Side-chain changes in a minibinder against an ester cyclase

The target is an ester cyclase from Actinomycetes.

Target sequence: MSTGTHTLTESLSETEHNKLVIQRFCRDYQSSPDHDPGVLEELIHPDAMDHSEDPDFPHGPSAVHEAHQELFSAFTDFRVEIRDQIAEGDKVCTFKRFHGIHAGPWMGVPATGRVVAFENIDIVRLVDGKIYEHWNVVDRHGLLRQLRGEVAGQ

Starting minibinder, 64 residues: EFYFEKIKRLARELIAAGGREPGFLEKAKKVRRQAKRSARYQPDFDKSLIEELKEKIEEAEAAQ

Computed backbone of the complex, before any changes:
């Protein structure tokens, strides 16, 4: 009788903790004004790998910071809005909207000063409460239409 | 200085220095990887820098 309830309670606690790790990553790193990588040691597994990068891309927290540099350079006031999260087992799927100001060249478009909002869905697998693997799909077409003035952001 | 401009500058410095410095291979492989990544988002990125770095890396590896 109690075994099933105990197991379910433990499962929900792990998935809720894992969701909070992603929320901290979005809030304390991606949306922070200076994008200080110091918090990444707490959130990113030292062997973490990103499947959206080339196979020879390095692992761990410093690689995560490296992966963000082009984006942070082109878009100022960058912040992440979490639209939804679903967690099961050791995985969290997060529906994100990225916000920023187009302040540097991106995909052949010189800085426009436009306020942009573009969507990203990612899946993260966590190990020991740290981000370990990452996959994503980003709405690049929607972003480019905004940069070209074809649609409004947000 | 935009990030991709920094990466281009570092790539040019490594190409000019050649493969004789201590730590060249590690630095050049890192900067080449960063340049390949920057080129995803900057289509006007001078891709010849990526190929020149590859050649310098190969030359330095062959000299070991």
């Amino acid at each position: 009788m109690s075994t099933g309830t105990h197991t379910l309670t433990e499962s929900l606690s792990e998935t809720e903790h894992n969701k909070l790790v992603i929320q901290r990553f979005c809030r304390d790193y991606q949306s922070s004004p200076d994008h200080d990588p110091g918090v990444l040691e707490e959130l990113i597994h030292p062997d973490a790998m990103d499947h959206s990068e080339d196979p020879d891309f390095p692992h761990g927290p410093s690689a995560v910071h490296e992966a963000h540099q082009e984006l942070f350079s082109a878009f100022t006031d960058f912040r992440v809005e979490i639209r939804d999260q679903i967690a099961e087992g050791d995985k969290v799927c997060t529906f994100k909207r990225f916000h920023g100001i187009h302040a540097g060249p991106w995909m052949g478009v010189p800085a426009t000063g436009r306020v942009v909002a573009f969507e990203n869905i990612d899946i993260v697998r966590l190990v020991d409460g740290k981000i370990y693997e990452h996959w994503n799909v980003v709405d690049r077409h929607g972003l480019l239409r905004q940069l070209r003035g074809e649609v409004a952001g947000q | 200085e935009f990030y991709f401009e920094k990466i281009k500058r570092l790539a040019r410095e490594l190409i000019a220095a050649g493969g004789r410095e201590p730590g060249f291979l590690e630095k050049a492989k890192k900067v080449r990887r960063q340049a390949k990544r920057s080129a995803r988002y900057q289509p006007d990125f001078d891709k010849s820098l990526i190929e020149e770095l590859k050649e310098k890396i190969e030359e330095a590896e062959a000299a070991q």

Every structure and every effect on binding described here is a computed prediction, not a measurement.

The first variant changes binder phenylalanine 4 to leucine and tyrosine 41 to histidine. Phe4, in helix 1, rests on target Pro105. Tyr41, in helix 2, lies against target Glu70, Trp106 and Met107, sharing a backbone hydrogen bond with Met107. Predicted binding is much weaker. Leu4 still meets Pro105, while His41 keeps Trp106 and the backbone bond and adds a hydrogen bond to target Arg140, but no longer packs against Glu70 or Met107. The smaller, more polar ring may cover this patch poorly, although Leu4 could share the blame. The starting design remains the parent, the best design so far.

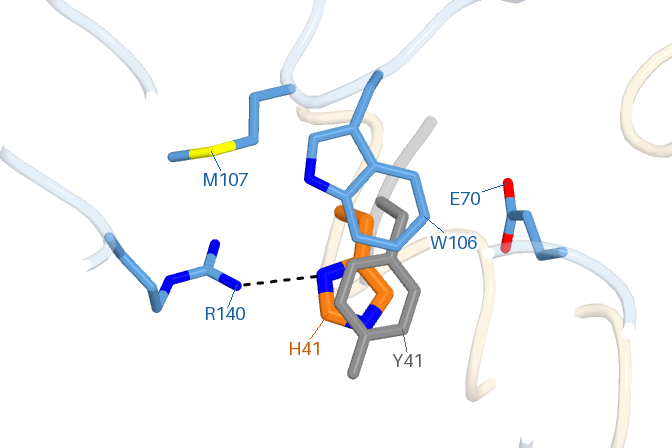
Tyrosine 41 to histidine, with the old side chain in gray, the new one in orange, and target Glu70, Trp106, Met107 and Arg140 in blue. Each close-up shows one of several predicted models, with close polar atoms joined by dashes; some don't hold up in repeat predictions, and the text doesn't count them.

The next variant changes binder tyrosine 41 to phenylalanine, removing the hydroxyl from the ring that touches target Glu70, Trp106 and Met107. This is expected to enhance affinity. Phe41 keeps these contacts and the backbone bond, while binder Arg33 loses touch with target Phe57. The contacts do not explain the gain, but a plain ring may be easier to bury beside tryptophan and methionine. This variant becomes the parent.

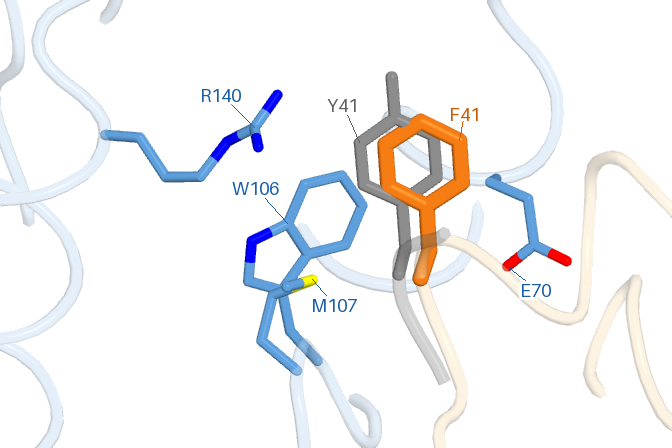
Tyrosine 41 to phenylalanine, beside target Glu70, Trp106, Met107 and Arg140.

Binder glutamine 34, which leans on target Glu66 from helix 2, is changed to isoleucine. Predicted affinity decreases sharply, and the binder can no longer be placed reliably on the target. A branched, nonpolar side chain is probably a poor neighbor for the carboxylate. Gln34 stays.

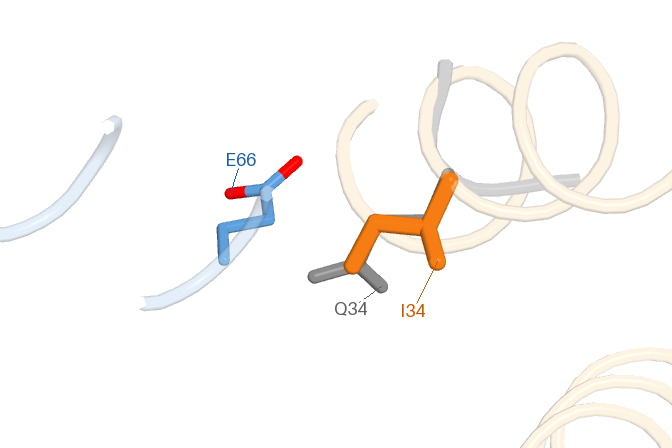
Glutamine 34 to isoleucine, beside target Glu66.

Changing binder phenylalanine 4 to tyrosine adds a hydroxyl to the ring on target Pro105. The change is predicted to be tolerated, with binding about the same. Tyr4 sits on the same proline, suggesting that the ring supplies the contact and the hydroxyl adds little. The parent keeps Phe4.

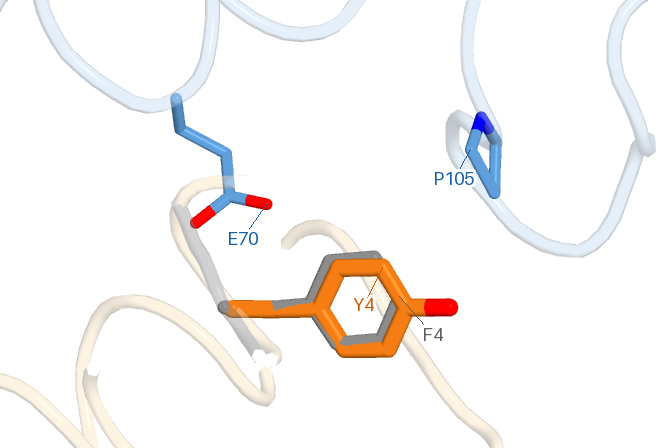
Phenylalanine 4 to tyrosine, with target Glu70 and Pro105.

In the binder's N-terminal loop, phenylalanine 2 covers target Gly104 and Pro105. Changing it to alanine is expected to hurt binding. Ala2 loses both contacts and only grazes target Ser73, presumably because a methyl group cannot reach across the target loop as the ring does. Phe2 is retained.

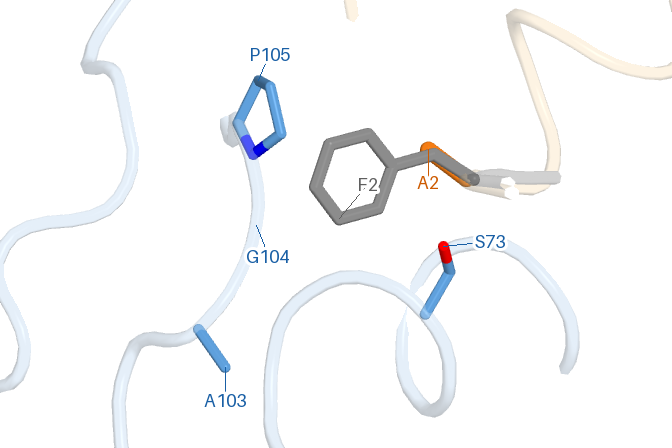
Phenylalanine 2 to alanine, with target Ser73, Ala103, Gly104 and Pro105.

Two neighbors in binder helix 2 change together, arginine 37 to serine and serine 38 to tyrosine. Arg37 forms a salt bridge with target Glu53, touches target Phe57 and Ala67, and hydrogen-bonds to the Ala67 backbone. Ser38 hydrogen-bonds to target Glu70. The pair is predicted to be very damaging, and no dependable bound structure emerges. Serine is likely too short to replace arginine, and tyrosine may crowd Glu70, but the effects cannot be separated. Neither change is kept.

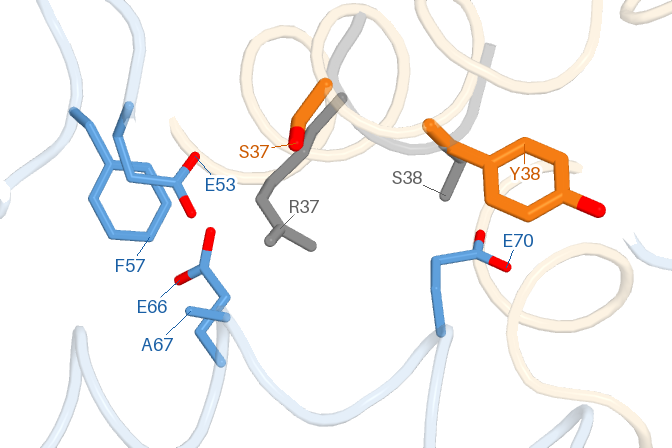
Arginine 37 to serine and serine 38 to tyrosine, overlaid on the parent's pose, with target Glu53, Phe57, Glu66, Ala67 and Glu70.

Changing binder glutamine 34 to asparagine keeps the amide but shortens the side chain lying against target Glu66. Predicted binding is weaker. Asn34 trades that packing for a hydrogen bond to Glu66, and binder Arg37 now packs against target Glu53. Together with the isoleucine result, this suggests that the site favors both glutamine's reach and its polarity. The parent stands.

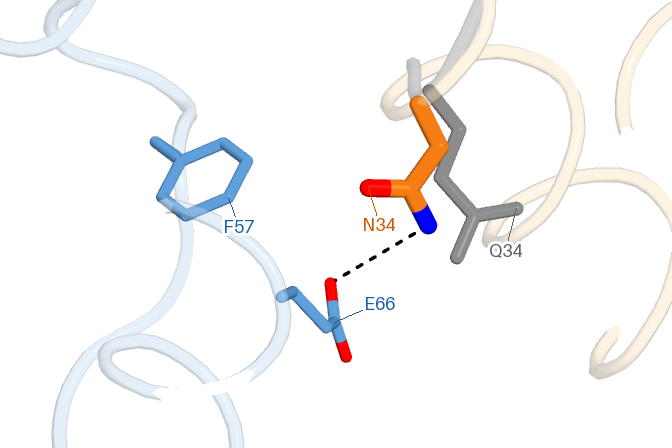
Glutamine 34 to asparagine, with target Phe57 and Glu66.

Binder phenylalanine 41, set against target Glu70, Trp106 and Met107, is next changed to alanine. This is expected to reduce affinity greatly, and the binder's position becomes uncertain. Alanine could in principle make the same backbone bond, so the result points to the ring as an anchor. Phe41 stays.

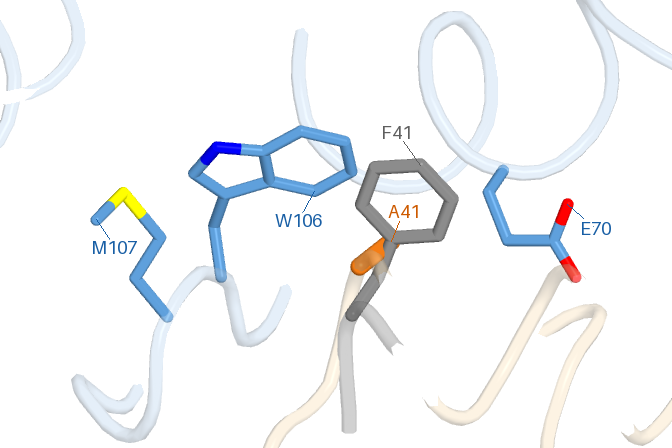
Phenylalanine 41 to alanine, with target Glu70, Trp106 and Met107.

Another variant changes binder lysine 30 to glutamate and phenylalanine 41 to tryptophan. Lys30, in helix 2, only brushes target Glu66, while Phe41 occupies the patch around target Trp106. Predicted affinity decreases steeply, and the variant is dropped. Glu30 makes no lasting contact. Trp41 keeps Trp106 and the backbone bond and reaches target Arg140, but gives up packing against target Glu70 and Met107. The larger ring may fit badly, Glu30 may be repelled by the acidic surface, or both.

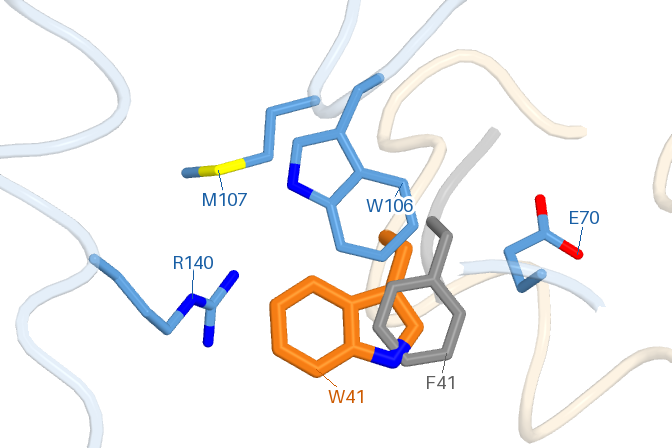
Phenylalanine 41 to tryptophan, with target Glu70, Trp106, Met107 and Arg140.

Binder tyrosine 3 to threonine is then paired with lysine 30 to arginine. Tyr3, in helix 1, lies along target Gln69 and Glu70 and hydrogen-bonds through its backbone to target Ser73, whereas Lys30 hardly reaches target Glu66. Predicted binding is far weaker, with no trustworthy placement of the binder. Loss of the tyrosine ring is a plausible cause, though Arg30 is not tested alone. Both changes are discarded.

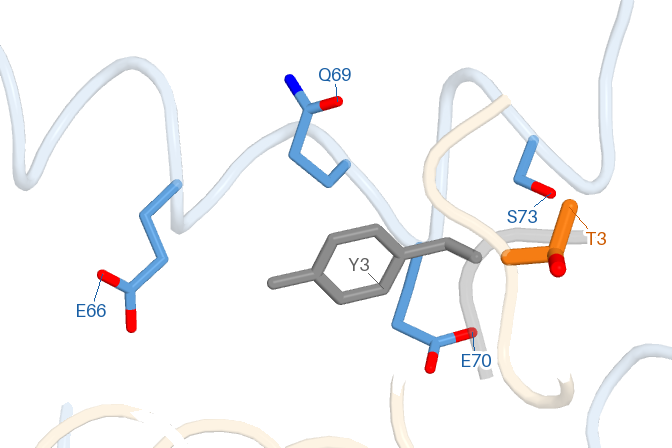
Tyrosine 3 to threonine, overlaid on the parent's pose, with target Glu66, Gln69, Glu70 and Ser73.

The next variant changes binder phenylalanine 41 to histidine and lysine 47 to proline. Phe41 touches target Glu70, Trp106 and Met107, while Lys47, in helix 3, has no regular partner on the target. The combination is expected to hurt binding badly and is set aside. His41 packs only against Trp106, although it hydrogen-bonds to the target backbone at Met107 and Gly108. Binder Arg37 gains a salt bridge to Glu70, but binder Arg40 loses its bridge to target Glu53, and binder Gln42 loses its hydrogen bonds to target Glu70 and Pro105. Histidine again seems to cover the patch poorly, and proline may also distort helix 3.

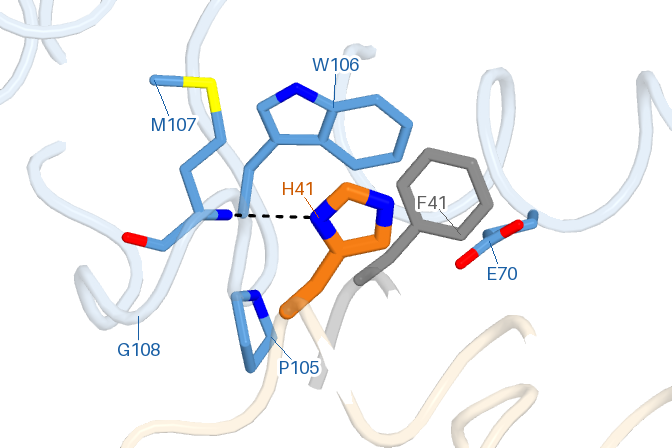
Phenylalanine 41 to histidine, with target Glu70, Pro105, Trp106, Met107 and Gly108.

Binder tyrosine 3 to tryptophan and phenylalanine 41 to valine together alter two rings that touch target Glu70. This is predicted to be highly damaging, leaving the bound arrangement unresolved. Valine, like alanine, may be too small at position 41, but the bulk of Trp3 could also contribute. The parent is unchanged.

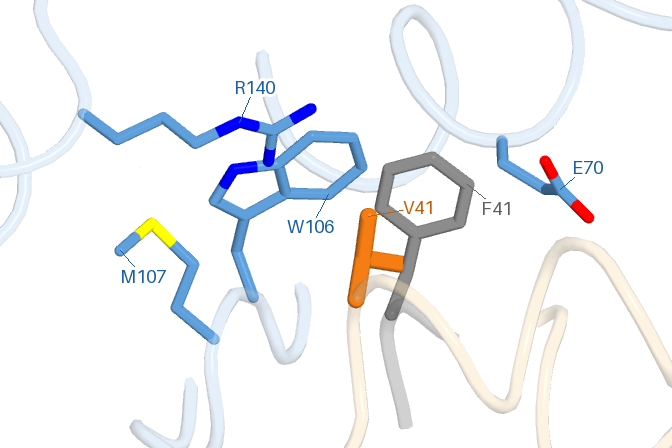
Phenylalanine 41 to valine, with target Glu70, Trp106, Met107 and Arg140.

Next come binder lysine 8 to glutamate and arginine 33 to valine. Lys8, in helix 1, makes no persistent target contact. Arg33, in helix 2, touches target Pro58 and forms a salt bridge with target Glu66. Predicted affinity increases. Glu8 also stays out of contact, while Val33 gives up the arginine's partners and settles against target Phe57. Binder Tyr3 and Gln34 gain hydrogen bonds to Glu66, and binder Arg37 adds packing against target Glu53. A compact nonpolar contact and new partners for Glu66 may outweigh the lost bridge, though neither change can be credited alone. Both carry forward into the new parent.

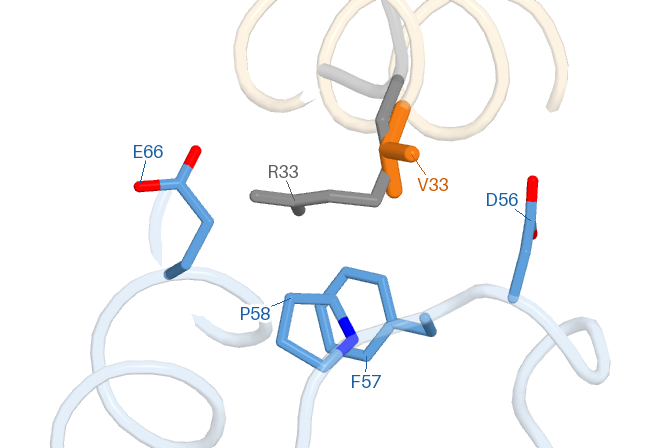
Arginine 33 to valine, with target Asp56, Phe57, Pro58 and Glu66.

On this parent, valine 33 to tyrosine is combined with glutamine 42 to tyrosine. Val33 touches target Phe57. Gln42, in the loop after helix 2, rests on target Pro105 and hydrogen-bonds to its backbone and to target Glu70. The pair is expected to reduce affinity severely and yields no reliable complex. Tyrosine probably cannot reproduce the amide's bridging bonds, and either new ring might crowd the interface. Neither is adopted.

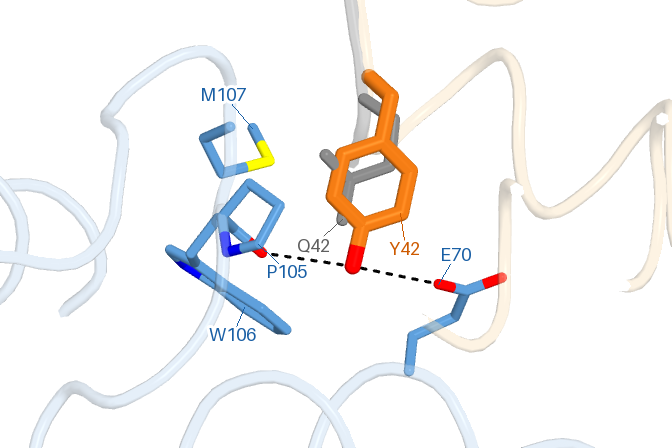
Glutamine 42 to tyrosine, with target Glu70, Pro105, Trp106 and Met107.

Another variant changes binder tyrosine 3 to aspartate and valine 33 to isoleucine. Tyr3 now contacts target Glu66, Gln69, Glu70 and Ser73, and Val33 meets target Phe57. Predicted binding is much weaker, and where the binder sits is unclear. Aspartate removes the ring and brings a negative charge toward two glutamates, a likely penalty, although Ile33 may play a part. The parent is retained.

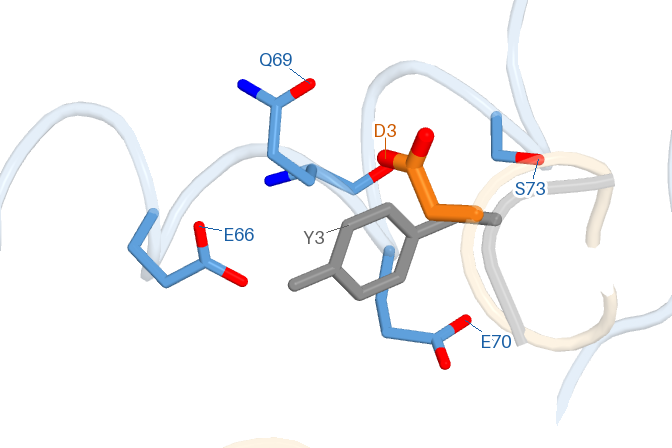
Tyrosine 3 to aspartate, overlaid on the parent's pose, with target Glu66, Gln69, Glu70 and Ser73.

Binder glutamine 34 to lysine is tried with serine 38 to histidine. Gln34 lies against and hydrogen-bonds to target Glu66, and Ser38 hydrogen-bonds to target Glu70. Predicted affinity decreases greatly, so neither change is kept. Lys34 forms a salt bridge with Glu66 and His38 both bonds to and packs against Glu70, but binder Tyr3 loses its backbone bond to target Ser73. These contacts do not readily explain so large a loss; perhaps the bigger side chains nudge the binder out of place.

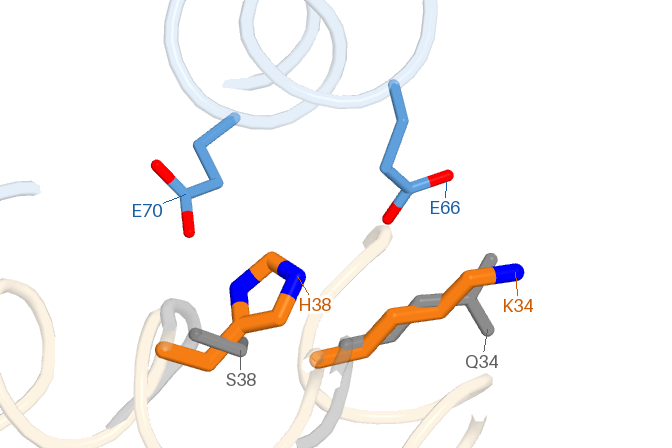
Glutamine 34 to lysine and serine 38 to histidine, with target Glu66 and Glu70.

The best design overall carries tyrosine 41 to phenylalanine, lysine 8 to glutamate and arginine 33 to valine. Its predicted binding is far stronger than that of the starting design, and its interface is modelled with confidence.

Final sequence: EFYFEKIERLARELIAAGGREPGFLEKAKKVRVQAKRSARFQPDFDKSLIEELKEKIEEAEAAQ

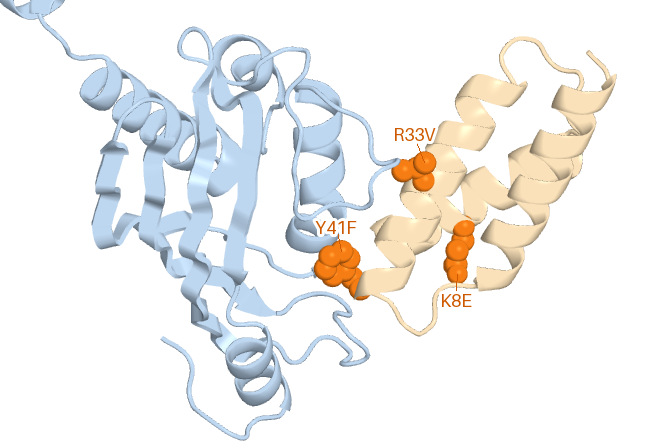
The final complex, with the target in pale blue, the binder in pale orange and the side chains that differ from the start as orange spheres.

The predictions favor a binder that lays aromatic rings on the target loop from Gly104 to Met107. Binder position 41 does best with phenylalanine, position 2 prefers phenylalanine to alanine, and position 4 accepts phenylalanine or tyrosine. Along the target helix bearing Glu66 and Glu70, the favored design uses neutral hydrogen-bonding residues, namely binder Tyr3, Gln34, Ser38 and Gln42, of which only Gln34 is tested alone. Its salt bridges lie elsewhere, joining binder Arg37 and Arg40 to target Glu53 and binder Lys36 to target Asp56. Nearby, binder Val33, favored in combination with Glu8, gives target Phe57 a small nonpolar partner.

The predictions argue against stripping the rings from binder positions 2 and 41, and against shortening Gln34 or making it branched and nonpolar. Less directly, because the changes come in pairs, they discourage histidine, valine or tryptophan at 41, replacement of Tyr3 or Arg37, and bulky rings at 38 or 42. An added hydrogen bond or salt bridge does not by itself make predicted binding stronger.